The starting design is a helical minibinder of 90 residues, modelled against a bacterial toxin of the PemK/MazF family, part of a type II toxin-antitoxin system.

Target sequence: MRWWPEPMAGDIAWCHFPDNVHPKPKPRPALIILTKEDDEGRIFVSVAYGTSQKTDRLYRGEFRVTKGEHPAAYASAGLSYDTKFDLSKTLDLPYNDDYFSVPNHAPHGQIPKLGTLHPSMVRIAAAAFAATRKQA

Starting binder sequence: QSELQILFLMMFQHKEIFLKFIDRLIREYEKRLGKELSQEDLEDFIDILIDKFEEKVEKAGGNLSKKEYKKLFKEAMEEALEEFLKRKEK

Predicted complex (target, then binder):
Amino acid sequence: MRWWPEPMAGDIAWCHFPDNVHPKPKPRPALIILTKEDDEGRIFVSVAYGTSQKTDRLYRGEFRVTKGEHPAAYASAGLSYDTKFDLSKTLDLPYNDDYFSVPNHAPHGQIPKLGTLHPSMVRIAAAAFAATRKQA
Amino acid sequence: QSELQILFLMMFQHKEIFLKFIDRLIREYEKRLGKELSQEDLEDFIDILIDKFEEKVEKAGGNLSKKEYKKLFKEAMEEALEEFLKRKEK
């Protein structure tokens, strides 16, 4: 088991989101929200799920990064598909090779990083997070 | 490491504070204006919050502790709320 070095909040990681069906699900972009370190120096992350499904429709707490709307942010995030993230739900995971793998072509070396959320998206992400408090 | 990235961190590291503040923002807006706060209104508030936070960090200079960033974040939220409501009541 390999533990990865501490990432930064806002990093886009290559994440095998656990499910109840597959031992190691196909990896997807994950937005790193928070990091924590235990007494042994092991890194744990809170992540928001990324999906390329139904990116034309945003529910409360979601925002999207698309090549058409945000070409610089799309590139900065290292995305291969238009992607939306759900800030209403986060998942806490050990930052190790059980849950995170190095992307194809290792764009940032031997770490599980696709890219970084561009600063221009912070406004949109913040508004999406705030929107989780609105009534439907 | 931009001030925007620091603000992003503050919102999630102190999410209970942030979300309770958003609850207060929604309540005050609806009470004063008699209408539902829209997504556009939230975006307007966030824009003001960003401006206030960046101004405070710049005036404080470098070498801020986590505690100092938290203080500036809370101050920026209060100032942004006041400015936001002032603009919407016009």
């Amino acid at each position: 088991m390999r533990w990865w070095p501490e990432p930064m909040a806002g990093d886009i990681a290559w994440c095998h989101f656990p499910d109840n069906v597959h031992p190691k699900p196909k990896p997807r972009p994950a937005l790193i929200i928070l990091t924590k370190e235990d007494d042994e120096g092991r890194i744990f992350v809170s992540v928001a799920y990324g999906t390329s499904q139904k990116t034309d429709r945003l529910y409360r707490g979601e925002f999207r990064v698309t090549k058409g709307e945000h070409p610089a942010a799309y590139a900065s995030a290292g995305l291969s598909y238009d992607t939306k993230f759900d800030l209403s739900k986060t998942l806490d995971l050990p930052y190790n090779d059980d849950y995170f793998s190095v992307p194809n072509h290792a764009p940032h070396g031997q770490i599980p990083k696709l890219g970084t959320l561009h600063p221009s998206m912070v406004r949109i992400a913040a508004a999406a997070f705030a929107a989780t408090r609105k009534q439907a | 490491q931009s001030e925007l990235q620091i603000l992003f961190l503050m919102m999630f590291q102190h999410k209970e504070i942030f979300l309770k503040f958003i609850d207060r923002l929604i309540r005050e807006y609806e009470k004063r204006l008699g209408k539902e706060l829209s997504q556009e209104d939230l975006e307007d508030f966030i824009d003001i919050l960003i401006d206030k936070f960046e101004e405070k960090v710049e005036k404080a200079g470098g070498n801020l502790s986590k505690k100092e960033y938290k203080k500036l974040f809370k101050e920026a939220m209060e100032e942004a709320l006041e400015e936001f409501l002032k603009r919407k009541e016009k």

Three binder helices gather around a target helix running from about P119 to R133. On the first, F8 and F12 reach a hydrophobic patch that includes target I33, L34 and L117. The second lies along target F129, A130 and R133, forming a salt bridge to the arginine through D23. The third covers target A126, A127 and A131, while its E43 and D47 pair with target R123.

All structures and binding effects here are computed by a model, not measured. Substitutions are always in the binder, and each variant is built on and compared with the best design so far.

## Variant 1: Q5D+I22L+E36K

Binder I22 rests against target A130 and R133, while Q5 and E36 only graze target T116 and Q135. Predicted affinity decreases sharply. L22 keeps the same partners, D5 brushes target V122, and K36 has no lasting contact. Binder L4, F8 and L19 each lose a partner, so the fit may be disturbed, but no single substitution can be blamed.

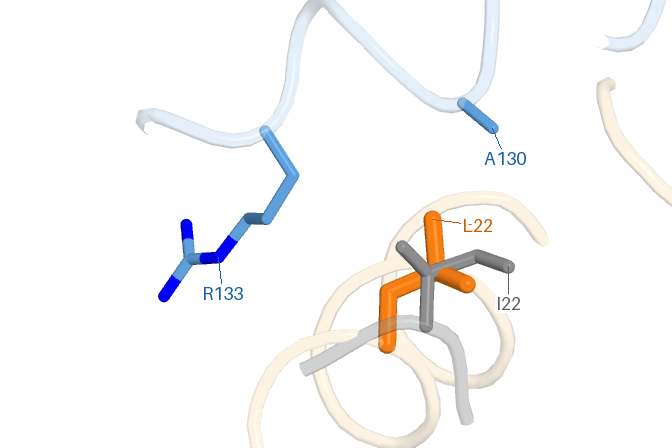
I22L beside target A130 and R133, with the old side chain in gray, the new one in orange and target residues in blue. Only one of the repeated predictions is pictured each time, with dashes for its possible hydrogen bonds; only those that persist from model to model count as bonds in the text.

## Variant 2: M11I+L19W+I46K

Binder M11 touches target A126, L19 lies against target F129 and R133, and I46 covers target R123, A126 and A127. The predicted effect is strongly negative, and the model cannot place the binder reliably. With no contacts to inspect, the cause is uncertain: tryptophan may be too bulky, or lysine may suffer among alanines and beside a positive arginine.

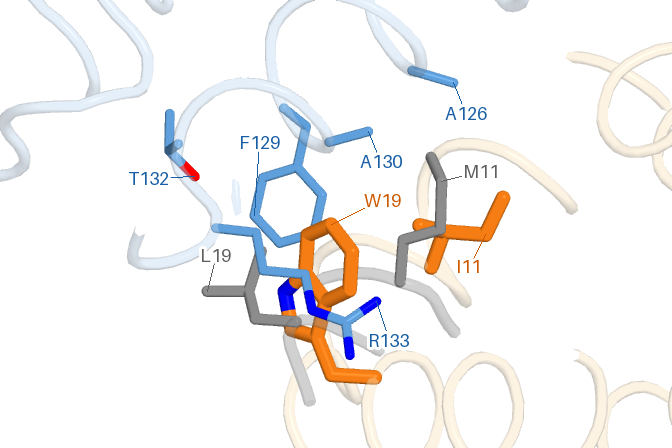
L19W and M11I with target A126, F129, A130, T132 and R133.

## Variant 3: F8Y+D23R

Binder F8 sits among target A9, I33, L117 and V122, and D23 pairs with target R133. Predicted affinity decreases. Y8 stays in the patch and hydrogen bonds to the backbone of target I32, while R23 puts a positive charge next to target R133. Trading attraction for repulsion is a plausible cause, though the tyrosine may contribute.

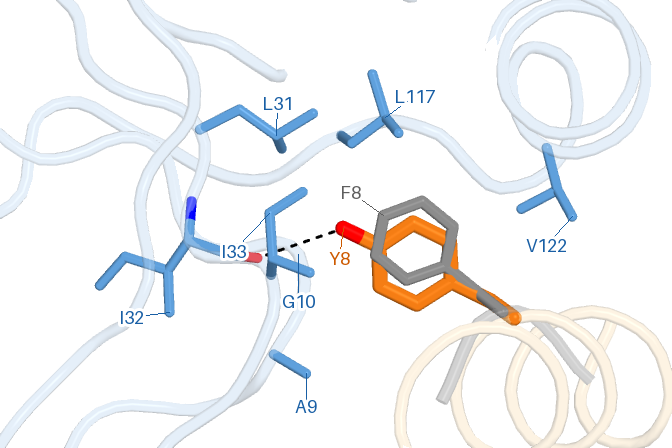
F8Y among target A9, G10, L31, I32, I33, L117 and V122.

## Variant 4: F8T+I46Y

Binder F8 fills the hydrophobic patch, and I46 meets target R123, A126 and A127 on the helix. The result is a large decrease in predicted affinity, with no dependable binding arrangement. Threonine probably leaves the patch underfilled, and tyrosine may be too large to lie against the alanines.

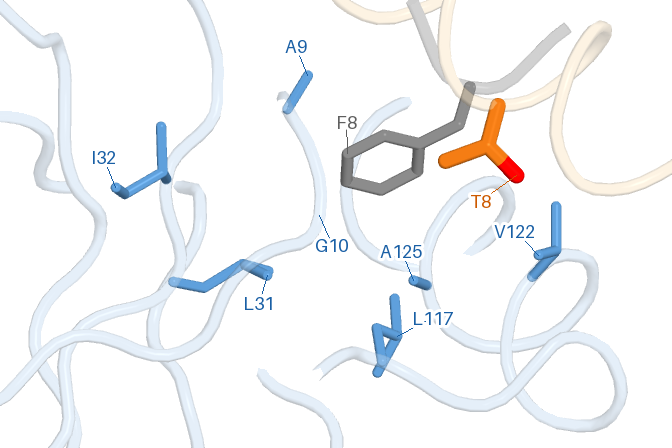
F8T with target A9, G10, L31, I32, L117, V122 and A125.

## Variant 5: Q5S+F12I+K15L

Binder Q5 is peripheral, F12 contacts target I33, L34, L87 and F129, and K15 leans on target F129. The predicted effect is negative. The binder docks differently: I12 now meets target L117 and V122, L15 meets target L31 and I33, and S5 makes no persistent contact. Losing the ring at position 12 while adding a hydrophobic neighbor may encourage this shift.

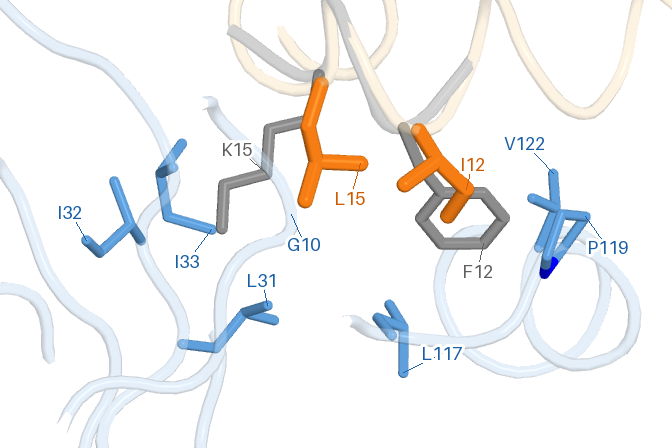
F12I and K15L, with the old binder overlaid on the new pose, near target G10, L31, I32, I33, L117, P119 and V122.

## Variant 6: L4F+F8L+D47S

Binder L4 touches target P119 and V122, F8 occupies the adjoining patch, and D47 forms a salt bridge with target R123. Here predicted affinity decreases. F4 keeps both partners, but L8 only skims target L117 and V122, and S47 hardly reaches the arginine. Reduced packing and the missing charge pair could each explain the loss.

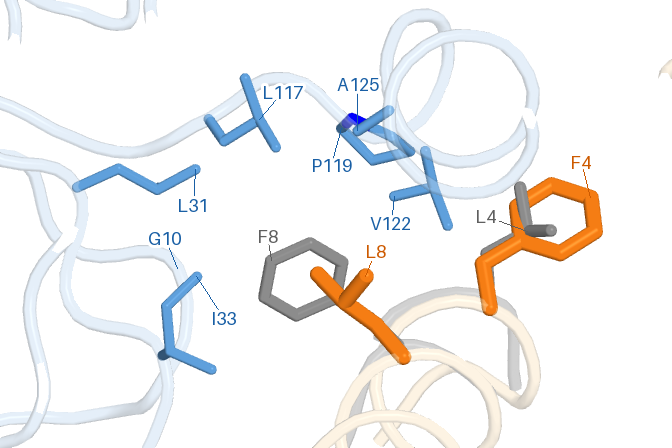
F8L and L4F with target G10, L31, I33, L117, P119, V122 and A125.

## Variant 7: F8I+I26S+S38N

Besides F8 in its patch, this variant alters binder I26, which lies along target R133 and K134, and S38, which grazes that lysine. The predicted effect is negative. I8 retains only target V122, S26 just brushes target R133, and N38 has no regular partner. The salt bridge from binder D23 also disappears. A few contacts form elsewhere, but apparently do not compensate for the two smaller side chains.

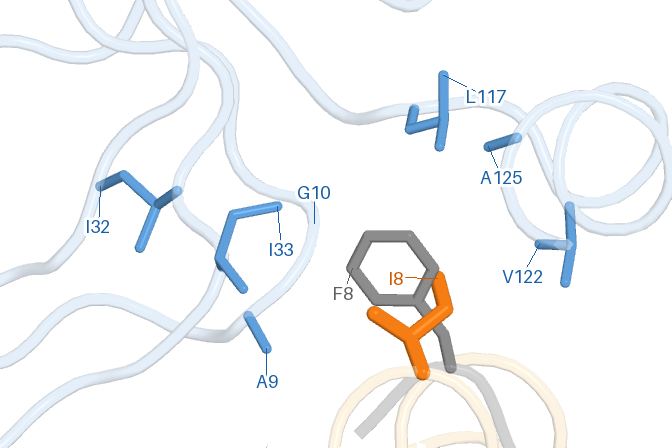
F8I with target A9, G10, I32, I33, L117, V122 and A125.

## Variant 8: L19F+I26R+E54M

Binder L19 contacts target F129 and R133, I26 contacts target R133 and K134, and E54 lies off the interface. Predicted affinity is essentially unchanged, and the variant is not kept. F19 holds the same partners, R26 hydrogen bonds to the backbone of target R133, and M54 remains uninvolved. The new bond may offset the lost isoleucine packing.

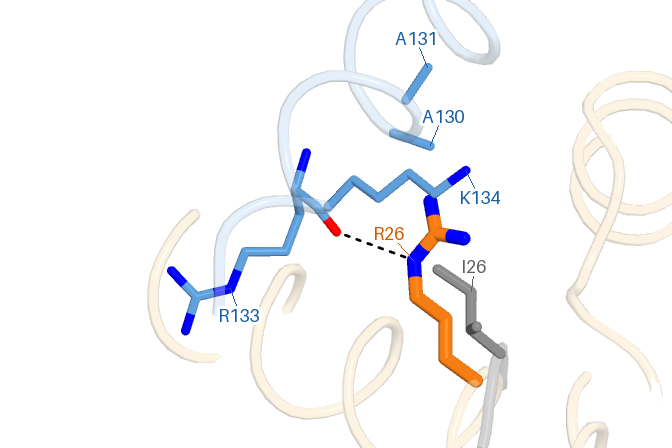
I26R beside target A130, A131, R133 and K134.

## Variant 9: K15E+Q39M

Binder K15 rests on target F129, while Q39 lightly touches target A127, A128, A131 and K134. The predicted effect is neutral, so the starting design stays. E15 still meets the phenylalanine, suggesting that the side chain's carbon stem matters more than its charge. M39 settles against target A127 and A131 without an evident net benefit.

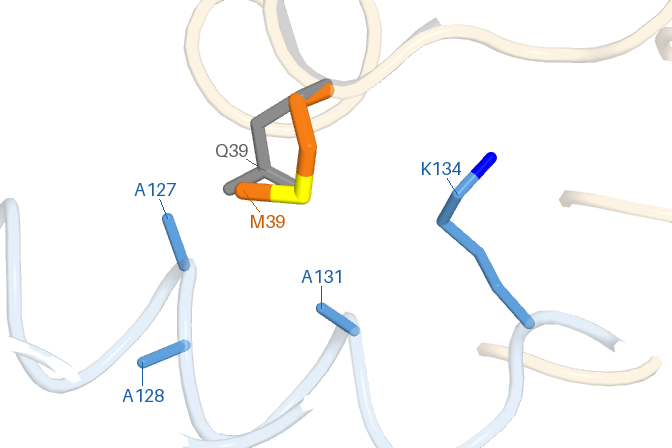
Q39M near target A127, A128, A131 and K134.

## Variant 10: F18V+I50Y

Binder F18 covers target F129 and A130, and I50 lies against target R123. Predicted affinity decreases steeply. V18 scarcely reaches the phenylalanine, and Y50 no longer holds onto the target. Valine is probably too short to replace the ring, although the loss at position 50 may matter too.

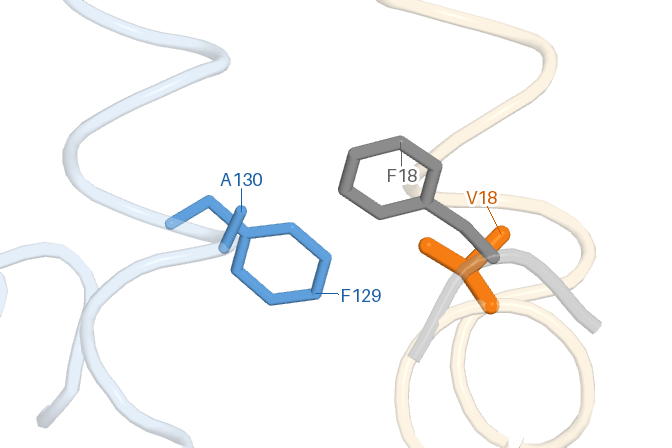
F18V beside target F129 and A130.

## Variant 11: E43K+I46M

Both original residues engage target R123, binder E43 through a salt bridge and I46 through packing that extends to target A126 and A127. The predicted effect is strongly negative. K43 only grazes target A127, and M46 moves off the arginine toward target A130. Binder D51 picks up a salt bridge to target R123, but this seems insufficient to offset the charge reversal and altered packing.

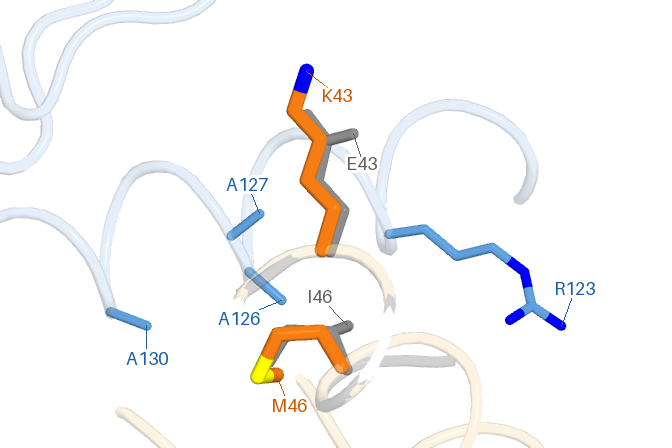
I46M and E43K with target R123, A126, A127 and A130.

## Variant 12: L4I+Q39E

Binder L4 contacts target P119 and V122, and Q39 loosely borders the far end of the target helix. Predicted affinity stays about level, and neither substitution is retained. I4 keeps only the valine, while E39 brushes target A131 and K134. Both positions appear to be tolerant edges of the interface.

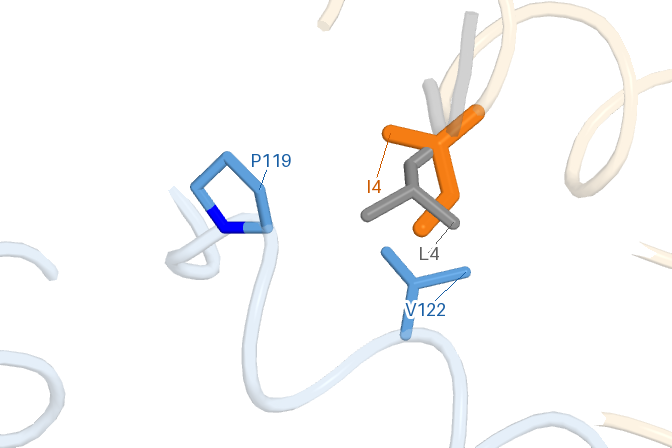
L4I beside target P119 and V122.

## Variant 13: I26V+Q39E+L42F

Binder I26 touches target R133 and K134, Q39 makes only glancing contacts, and L42 lies against target A130, A131 and K134. A large decrease in predicted affinity follows. V26 and F42 both lose the lysine, E39 makes no lasting contact, and binder D23 loses its salt bridge. Since Q39E was tolerated in variant 12, the changed shapes at positions 26 and 42 are the likelier causes.

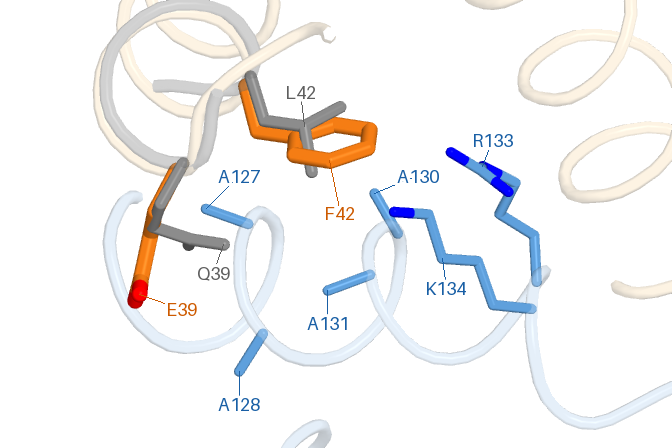
L42F and Q39E with target A127, A128, A130, A131, R133 and K134.

## Variant 14: L4K+L19F

Binder L4 sits against target P119 and V122, and L19 against target F129 and R133. Predicted affinity increases, and this variant becomes the best design so far, carrying both substitutions forward.

K4 keeps the valine contact, and binder Q5 takes over target P119. Binder F8 shifts from target L117 toward A125 and A126. F19 retains its partners, and its flat ring may suit the neighboring phenylalanine and arginine. However, L19F also appeared in the neutral variant 8, so the gain cannot be assigned to it alone.

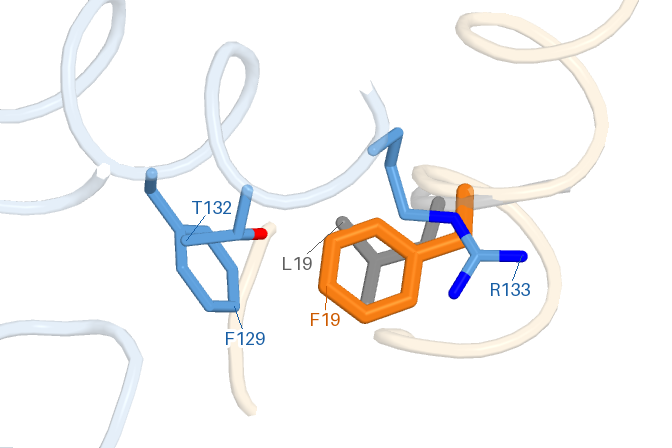
L19F with target F129, T132 and R133.

## Variant 15: F18V+D23Y

Binder F18 spans target F129 and A130, and D23 pairs with target R133. Relative to variant 14, the predicted effect is strongly negative. Neither V18 nor Y23 maintains contact, and binder I26 loses the arginine too. The second helix probably loses much of its grip, in keeping with the earlier variants that altered F18 or D23.

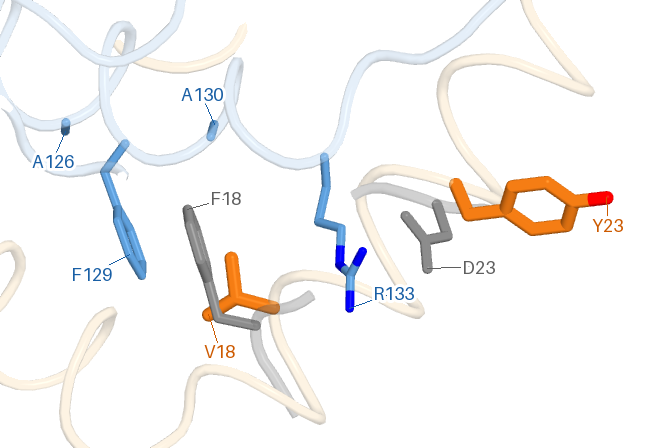
F18V and D23Y with target A126, F129, A130 and R133.

## Variant 16: F12L+Q39W+L42R

Binder F12 reaches target I33, L34, L87 and F129, Q39 skirts the target helix, and L42 covers target A130, A131 and K134. Predicted affinity decreases. L12 keeps only target I33 and F129. W39 meets target R60 and A131, and R42 hydrogen bonds to the backbone of target A130 and R133, but binder I22 and I26 lose contacts. The new interactions apparently do not repay the lost hydrophobic packing.

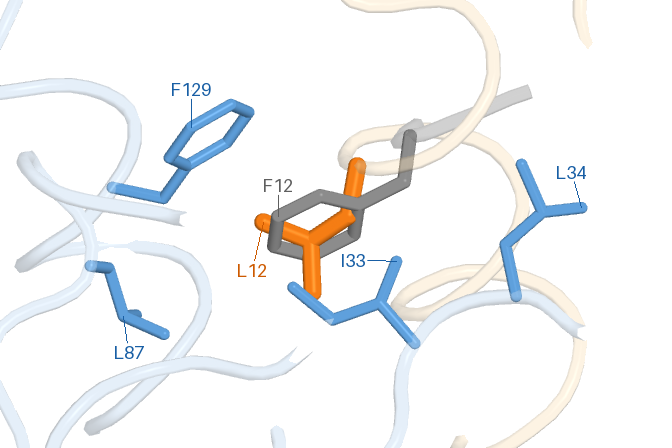
F12L with target I33, L34, L87 and F129.

## Variant 17: M11I+L37I+I46A

In the best design so far, binder M11 touches target A126 and F129, the backbone of L37 hydrogen bonds to target K134, and I46 covers target R123, A126 and A127. The predicted effect is positive, and all three substitutions are kept.

I11 retains the phenylalanine contact, I37 adds packing against the lysine while preserving the hydrogen bond, and A46 touches only the arginine. Binder F8 moves toward target A9, G10 and L31. A smaller residue at position 46 may let the helices settle more comfortably, which would fit the losses seen with lysine, tyrosine and methionine there, but no variant isolates it.

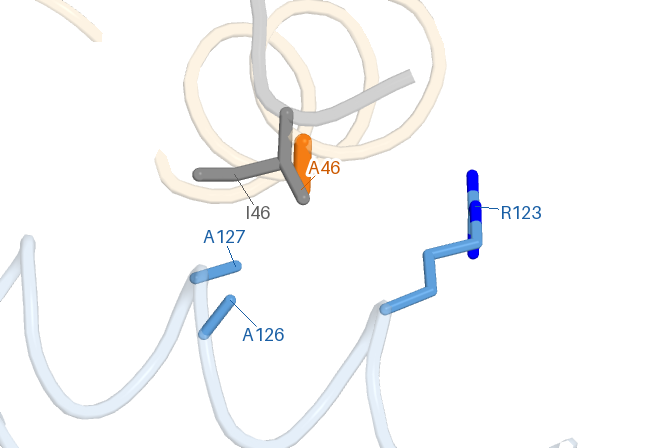
I46A beside target R123, A126 and A127.

## What this target wants

The best design overall is variant 17, which differs from the start by L4K+M11I+L19F+L37I+I46A. Its predicted affinity is much higher than the starting design's, and the model is confident in its interface.

Final binder sequence: QSEKQILFLMIFQHKEIFFKFIDRLIREYEKRLGKEISQEDLEDFADILIDKFEEKVEKAGGNLSKKEYKKLFKEAMEEALEEFLKRKEK

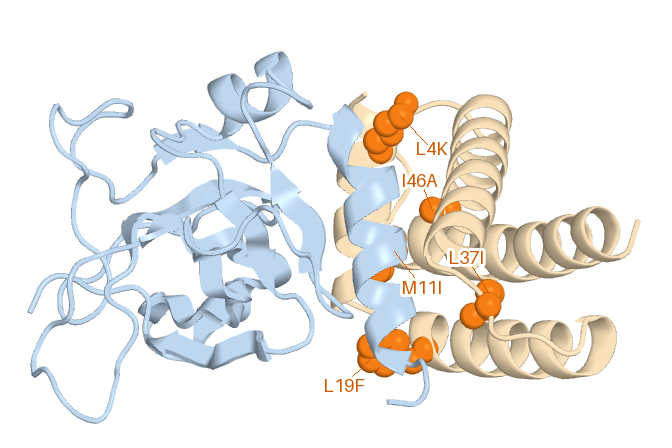
The whole final complex, with the target in pale blue, the binder in pale orange and side chains that differ from the start as orange spheres.

Because substitutions were always tested together, the preferences at single positions are inferences. The predictions favor phenylalanine at binder positions 8 and 12, filling the patch around target L31, I33, L34 and L87, and at position 18, covering target F129 and A130. Every variant that replaced one of these rings lost predicted affinity. Phenylalanine also suits position 19.

Along the target helix, the predictions favor aliphatic side chains at binder positions 11, 22, 26, 42 and 50, although arginine is tolerated at 26, and a small alanine at 46. They also favor acids facing the target's arginines: binder D23 for R133, and E43 and D47 for R123. In the final design, binder E36 and I37 additionally hold target K134. Binder positions 4, 15 and 39 appear more permissive.

The changes to avoid, according to the predictions, are shrinking the aromatic anchors, removing or reversing the acidic charges, shortening position 26, and placing bulky or positive side chains at 42 and 46, opposite the target's alanines.